# A nanobody against the Pam3 plug gp18 domain

The surface this nanobody covers is a patch of strands and an adjoining loop on a cyanophage baseplate Pam3 plug gp18 domain-containing protein from Alphaproteobacteria. All structures here are modelled and all binding outcomes are computed from them, with nothing measured.

Target: MATIIPFNQSPTANFQFEATFDGKSYIVIVTWNLFGQRFYVNIYDTTGVLILSMPMIGSPDTKDISLTAGYFTTKLVYRVKSNNFEVI

Starting nanobody: QVQLQESGGGLVQAGGSLRLSCAASGSVSSIHRMGWYRQAPGKEREFVAAIVDGVFTFYADSVKGRFTISRDNAKNTVYLQMNSLKPEDTAVYYCAVSLYRNPYEDYWGQGTQVTVSS

Backbone model:
Amino acid sequence: MATIIPFNQSPTANFQFEATFDGKSYIVIVTWNLFGQRFYVNIYDTTGVLILSMPMIGSPDTKDISLTAGYFTTKLVYRVKSNNFEVI
Amino acid sequence: QVQLQESGGGLVQAGGSLRLSCAASGSVSSIHRMGWYRQAPGKEREFVAAIVDGVFTFYADSVKGRFTISRDNAKNTVYLQMNSLKPEDTAVYYCAVSLYRNPYEDYWGQGTQVTVSS
């Protein structure tokens, strides 16, 4: 069962949410990278230590491109069509 | 290399306030995360608050709503405003920083004592 977080961020404000990956809580912060002109997904532990940072690569409805691949077994997926994050 | 100088500790009655400061010098342009930890006698060091990239703040549940972390980027100084202090806040408070190039390695200050009397 997926947890769904609707994405709603202006270019001048950061979007963040708490999510559970592999049984532990983390803070996800979505930032706008001016030089790359794209959003980045940054995952911190609850003390502010950076775990990973990567471009916000979108997934189609039929395929999971996990933003947490290589770090967690729990998936974080951004659905382009619905403009939602899913924690799977 | 980063050097840290803490100040602002002291003795205060319950319900009072203190403001801690931590000034960083040396390779300060590479600082990613600045924060505060505390250690009471006989207990493990615990996280209090951190500020990342000068803007993103993180707090332990025990201090949310009472403590505020902020950073003066021009001075590379982090502040911890501690309000509504309780006896259980009594501890040595340590400043810690991490750098972008190695976010898992921390530099630590010497600590400053905060004592909250009832």

Numbering runs sequentially along each chain, without an antibody scheme. Every change is in the binder. Each candidate is built from and compared with the current lead, initially the starting nanobody.

## Phe58→Leu

Q: Binder Phe58, in CDR2, rests against target Ile27, Tyr44, Thr47 and Gly48. Is the Phe58→Leu candidate predicted to bind more strongly?

A: No, it appears to bind far more weakly, and no reliable pose emerges. Leucine is hydrophobic too, but probably cannot replace a flat ring spanning strands and loop.

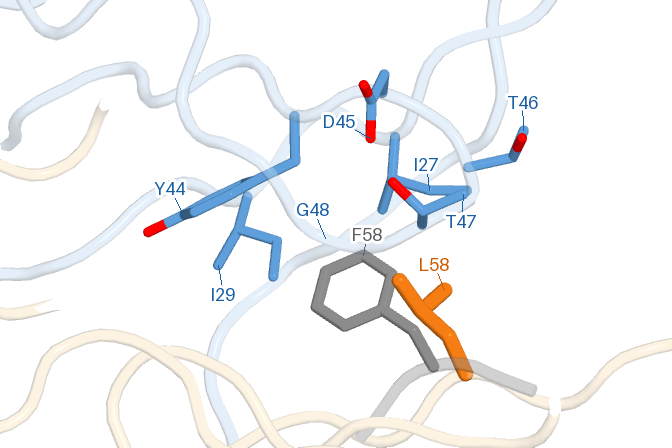
Phe58→Leu near target Ile27, Tyr44 and Thr47, with the old side chain gray, the new one orange and target residues blue. Dashes in these pictures mark polar contacts in a single prediction; a bond that most other predictions lack is treated as absent in the text.

## Phe58→Asn

Q: Starting from the same ring and its contacts, what do you predict for complex formation after Phe58→Asn?

A: It is predicted to be strongly disfavoured, again with an uncertain pose. A small polar amide likely covers this partly hydrophobic surface poorly.

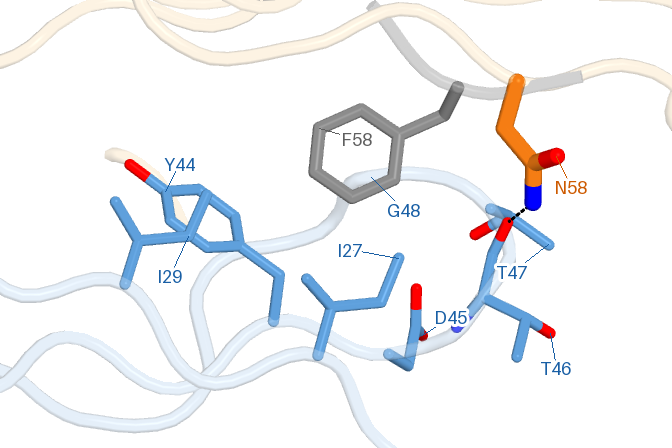
Phe58→Asn near target Ile27, Tyr44 and Gly48.

## His32→Pro, Val52→Phe, Phe58→Met

Q: Binder His32, in CDR1, touches target Leu50, while Val52, in CDR2, shares target Tyr44 and Gly48 with Phe58. What do His32→Pro, Val52→Phe and Phe58→Met do to the complex?

A: They are predicted to weaken it greatly, leaving its arrangement unclear. Losing the ring at 58 could suffice, though proline may also distort CDR1 and Phe52 may crowd its neighbours.

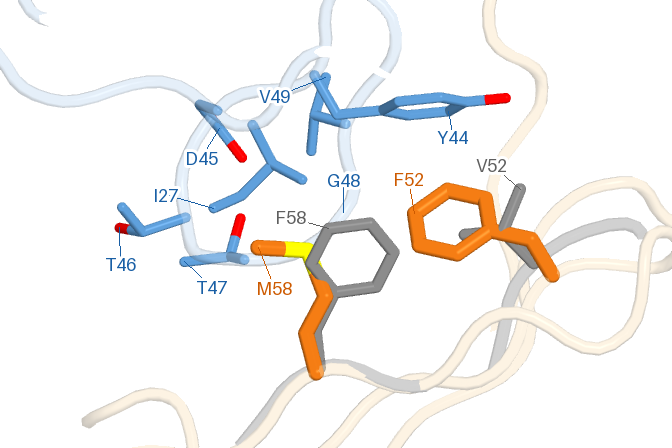
Phe58→Met and Val52→Phe, laid onto the lead's pose, near target Tyr44 and Gly48.

## His32→Ile, Arg33→Asn, Phe56→Ser

Q: Beside His32, binder Arg33 hydrogen-bonds to the target's Thr47 backbone and lies against its Gly48 and Val49. In CDR2, Phe56 covers target Asn14 and Ile29. How would you describe the impact of His32→Ile, Arg33→Asn and Phe56→Ser on binding?

A: Strongly negative, by prediction, with no trustworthy pose. Shorter side chains at 33 and 56 may fall short of the target, but the three effects cannot be separated.

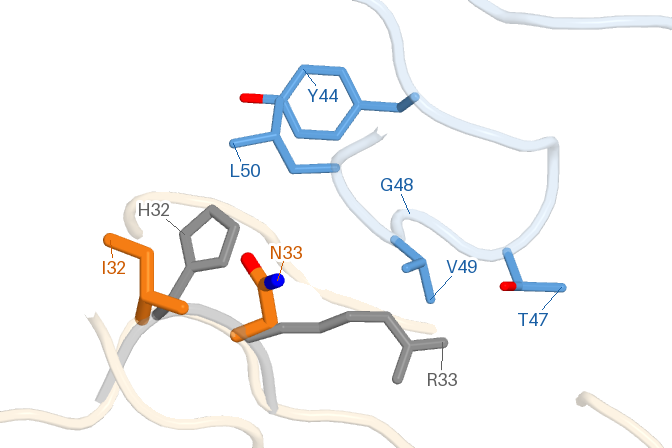
Arg33→Asn and His32→Ile, laid onto the lead's pose, near target Thr47, Val49 and Leu50.

## Arg33→Lys

Q: Binder Arg33 both bonds to and lies along the target loop. Does binding rise after Arg33→Lys?

A: No, predicted binding falls. Lysine keeps the bond to the target's Thr47 backbone but loses Gly48 and Val49, and binder Val52 lets go of target Tyr44. The charge is unchanged, so arginine's reach and flat guanidinium group probably matter.

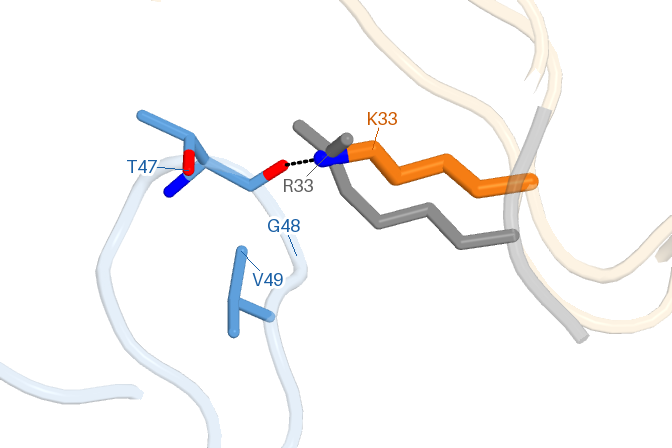
Arg33→Lys near target Thr47, Gly48 and Val49.

## Arg33→Lys, Phe56→Tyr, Phe58→Arg

Q: Binder Arg33 holds the target loop, Phe56 meets target Asn14 and Ile29, and Phe58 bridges loop and strands. Could you tell me whether Arg33→Lys, Phe56→Tyr and Phe58→Arg are likely to hurt the interaction?

A: Yes, they are expected to hurt it badly, and the pose is doubtful. Lysine is already unfavourable alone, and a charge replacing the ring at 58 plausibly adds to the cost.

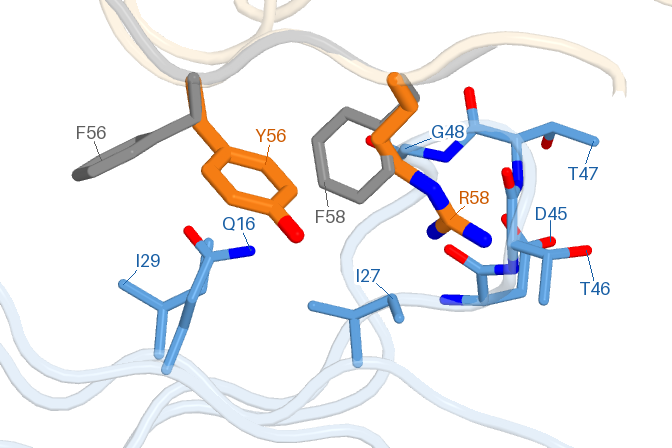
Phe58→Arg and Phe56→Tyr, laid onto the lead's pose, near target Ile27, Ile29 and Thr47.

## Phe58→Trp

Q: Return to binder Phe58, on target Ile27, Tyr44, Thr47 and Gly48. Is the Phe58→Trp candidate predicted to bind more strongly?

A: No, it appears to bind more weakly. Yet tryptophan keeps those contacts, adds target Ile29 and Thr46, and hydrogen-bonds to the target's Asp45 backbone. The contacts don't explain the drop; perhaps the larger ring fits with strain.

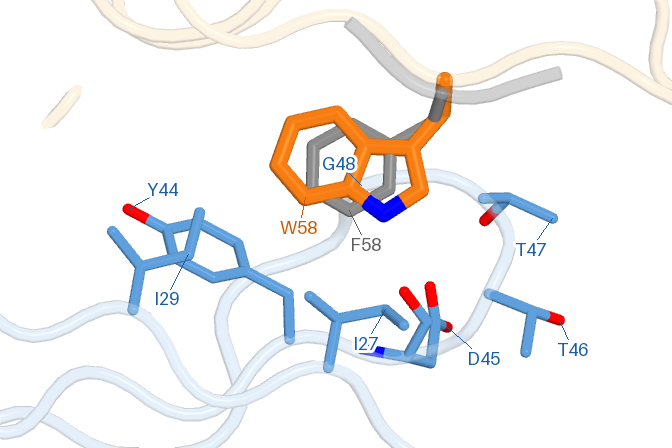
Phe58→Trp near target Ile29, Asp45 and Thr46.

## His32→Ser, Ala50→Gly, Asp53→Leu

Q: Binder His32 touches target Leu50, while in CDR2 Ala50 grazes target Thr47 and Asp53 grazes target Tyr44. How does complex formation fare with His32→Ser, Ala50→Gly and Asp53→Leu?

A: It is predicted to be disfavoured, with no dependable pose. Serine offers less surface and glycine may loosen CDR2, but no single change can be blamed.

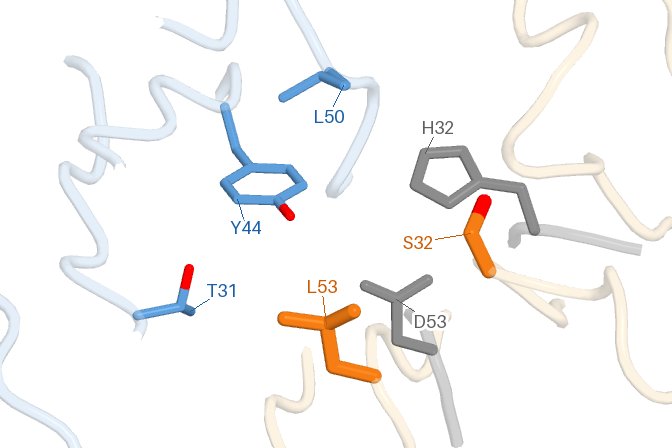
His32→Ser and Asp53→Leu near target Thr31, Tyr44 and Leu50.

## Tyr104→Thr

Q: Binder Tyr104, in CDR3, leans on target Val49. What does Tyr104→Thr do to the strength of the complex?

A: Nothing notable is predicted, and the current lead stays. Threonine makes no lasting target contact, suggesting that this ring contributes little overall.

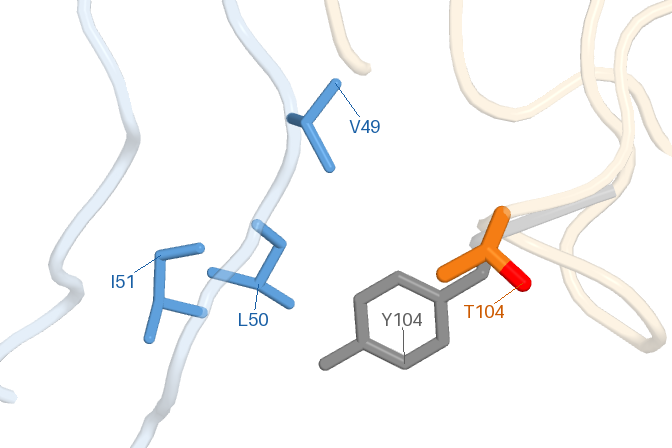
Tyr104→Thr near target Val49, Leu50 and Ile51.

## Asp53→Phe, Asn102→Asp, Asp106→Phe

Q: Binder Asp53 only brushes target Tyr44, and Asn102 and Asp106, in CDR3, have no steady partner on the target. What impact do Asp53→Phe, Asn102→Asp and Asp106→Phe have on binding?

A: A positive one, by prediction, and all three enter the current lead. Phe53 meets target Thr31, Phe106 meets target Val49, and binder Phe56 gains target Gln16, while Asp102 stays out of contact. Trading charges for rings probably buries more surface, though no change is isolated.

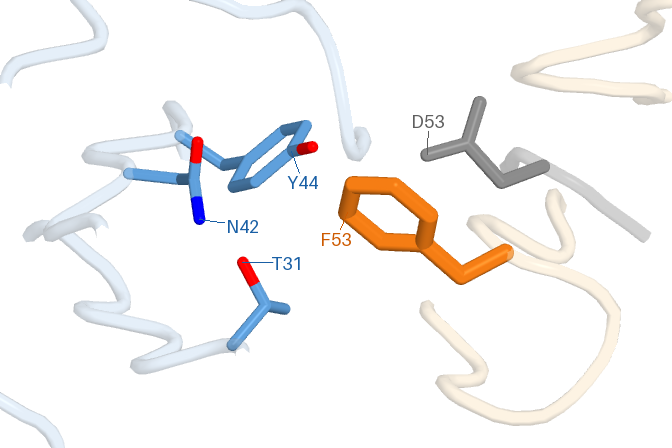
Asp53→Phe near target Thr31, Asn42 and Tyr44.

## Arg33→Ser, Ala50→Ser, Phe106→His

Q: Binder Arg33 now bonds to the backbone of target Thr47 and Gly48, Ala50 grazes Thr47, and Phe106 covers target Val49. Does binding rise after Arg33→Ser, Ala50→Ser and Phe106→His?

A: No, predicted binding falls steeply. Ser33 and His106 keep no steady contact, Ser50 merely skims the target loop, and binder Val52 loses target Gly48. Releasing that loop at several points is the likely cause.

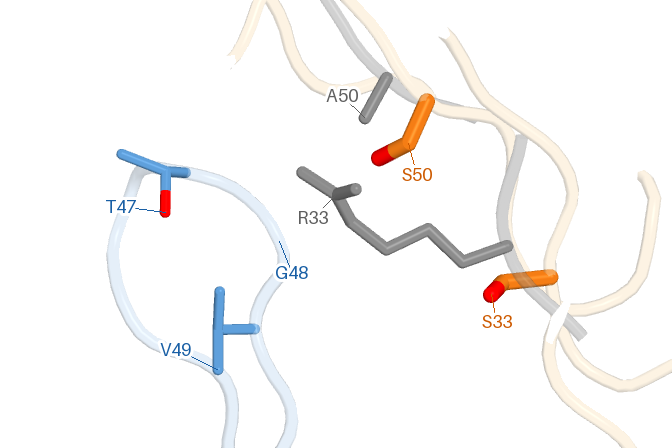
Arg33→Ser and Ala50→Ser near target Thr47, Gly48 and Val49.

## Tyr104→Gly

Q: In the current lead, binder Tyr104 rests on target Leu50. Would you say Tyr104→Gly is likely to hurt the interaction?

A: No, it is predicted to help, and this candidate becomes the current lead. Glycine makes no steady contact, but binder Tyr100 now lies on target Leu50 and hydrogen-bonds to target Ser53. Threonine brought no gain in the earlier lead, so glycine's flexibility may be what lets CDR3 resettle.

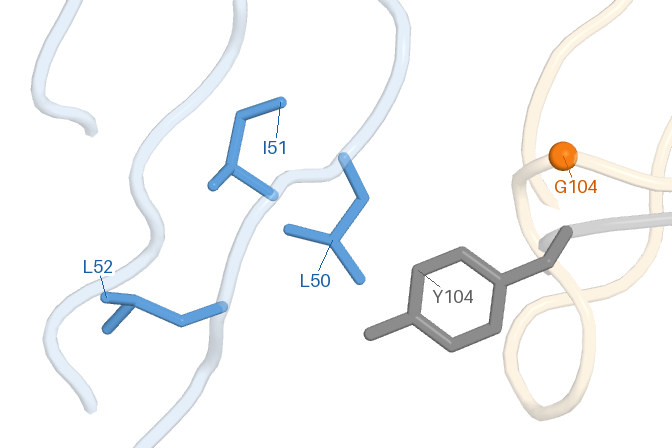
Tyr104→Gly near target Leu50, Ile51 and Leu52.

## Phe53→Asp, Phe56→Leu, Tyr100→Phe

Q: Binder Phe53 covers target Thr31 and Asn42, Phe56 covers target Asn14, Gln16 and Ile29, and Tyr100 holds target Leu50 and Ser53. Is a candidate with Phe53→Asp, Phe56→Leu and Tyr100→Phe predicted to bind more strongly?

A: No, it appears to bind more weakly. Asp53 just grazes target Tyr44, Leu56 touches target Ile29 and Tyr44, and Phe100, lacking the hydroxyl, disengages. Binder His32 also loses target Tyr44, and Arg33 stops lying against target Gly48. These losses probably add up.

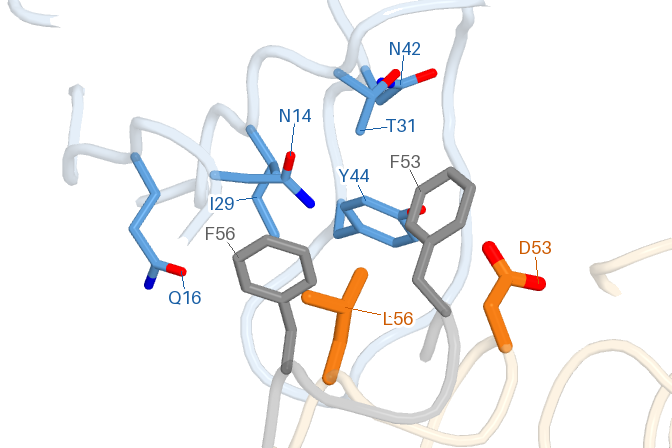
Phe56→Leu and Phe53→Asp near target Ile29, Thr31 and Tyr44.

## Phe58→Tyr, Tyr100→Arg, Pro103→Leu

Q: Binder Phe58 now also reaches target Thr46, while Tyr100 and Pro103, in CDR3, share target Leu50. What happens to complex formation with Phe58→Tyr, Tyr100→Arg and Pro103→Leu?

A: It is predicted to be strongly disfavoured, and the pose is unresolved. The hydroxyl at 58 may not fit, or CDR3 may lose its hold; we cannot tell which.

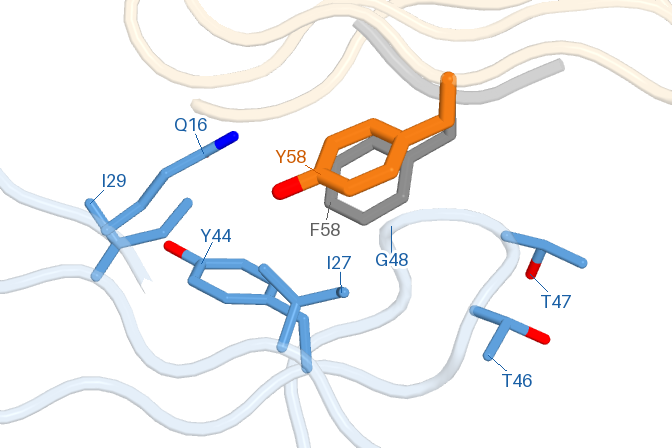
Phe58→Tyr near target Ile27, Tyr44 and Thr46.

## Phe53→Gln, Phe56→Thr, Phe58→His

Q: Binder Phe53, Phe56 and Phe58 together span the target from Thr31 through Ile29 and Ile27 to the loop. What do Phe53→Gln, Phe56→Thr and Phe58→His do to the complex?

A: They are predicted to weaken it severely, with no convincing pose. Three polar replacements probably strip CDR2 of much of its hydrophobic face.

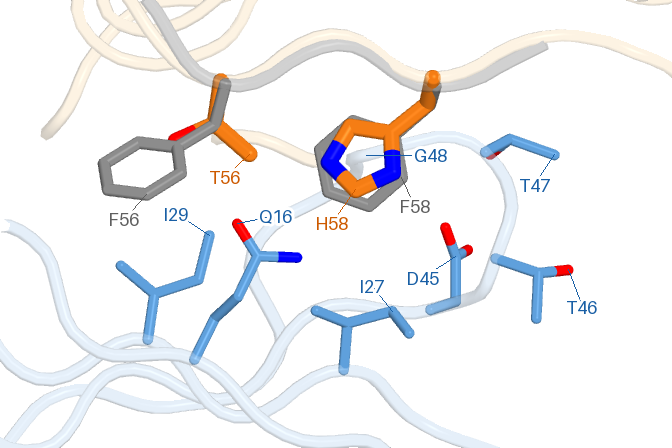
Phe58→His and Phe56→Thr, laid onto the lead's pose, near target Gln16, Ile27 and Ile29.

## His32→Phe, Phe53→Asp, Phe56→Tyr

Q: Binder His32 now touches and hydrogen-bonds to target Tyr44, with Phe53 on target Thr31 and Asn42, and Phe56 on target Asn14, Gln16 and Ile29. How would you describe the impact of His32→Phe, Phe53→Asp and Phe56→Tyr on binding?

A: Strongly negative, as modelled. Phe32 touches target Tyr44 and Leu50 without that bond, and Asp53 disengages. Tyr56 bonds to target Asn14 but gives up Gln16. Binder Arg33 stops lying against target Gly48, and Tyr100 loses both partners. One new hydrogen bond apparently cannot offset so much.

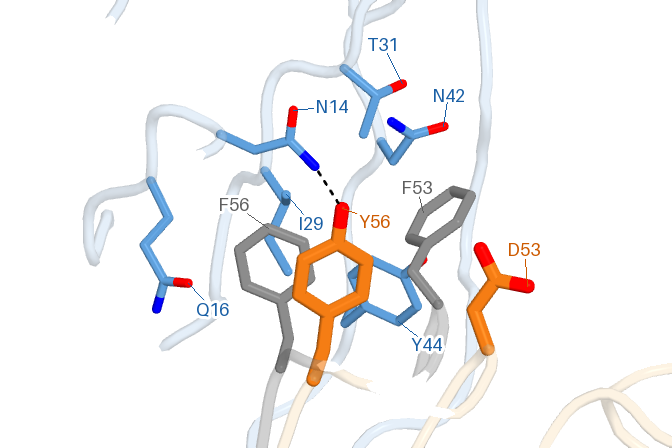
Phe56→Tyr and Phe53→Asp near target Asn14, Gln16 and Thr31.

## What this target wants

The best design carries Asp53→Phe, Asn102→Asp, Tyr104→Gly and Asp106→Phe. Its predicted binding is far better than the starting nanobody's, with moderate confidence in the interface.

Final nanobody: QVQLQESGGGLVQAGGSLRLSCAASGSVSSIHRMGWYRQAPGKEREFVAAIVFGVFTFYADSVKGRFTISRDNAKNTVYLQMNSLKPEDTAVYYCAVSLYRDPGEFYWGQGTQVTVSS

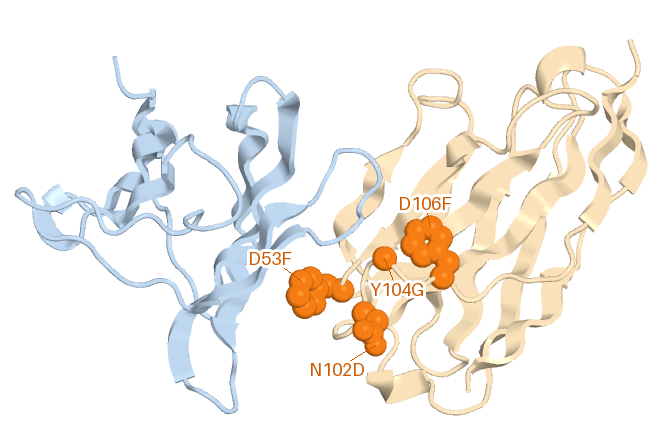
The final complex, with the target pale blue, the binder pale orange and side chains that differ from the start as orange spheres.

The predictions favour a firm hold on the target's Thr47 to Val49 loop and the neighbouring strands. Single changes support phenylalanine at binder position 58, bridging loop and strands, and arginine at 33, bonding to the loop backbone. They also support glycine at 104, which seems to let binder Tyr100 reach target Leu50 and Ser53.

Grouped changes suggest, less certainly, keeping phenylalanines at binder positions 53 and 56 over the strands and at 106 on target Val49, with His32 bonding to target Tyr44. Binder Val52, Pro103 and framework Phe47 supply further nonpolar contact.

The predictions argue against smaller, polar or bulkier residues at 58, lysine at 33, and polar replacements across the CDR2 rings. Extra contacts alone, as tryptophan at 58 shows, do not guarantee better predicted binding.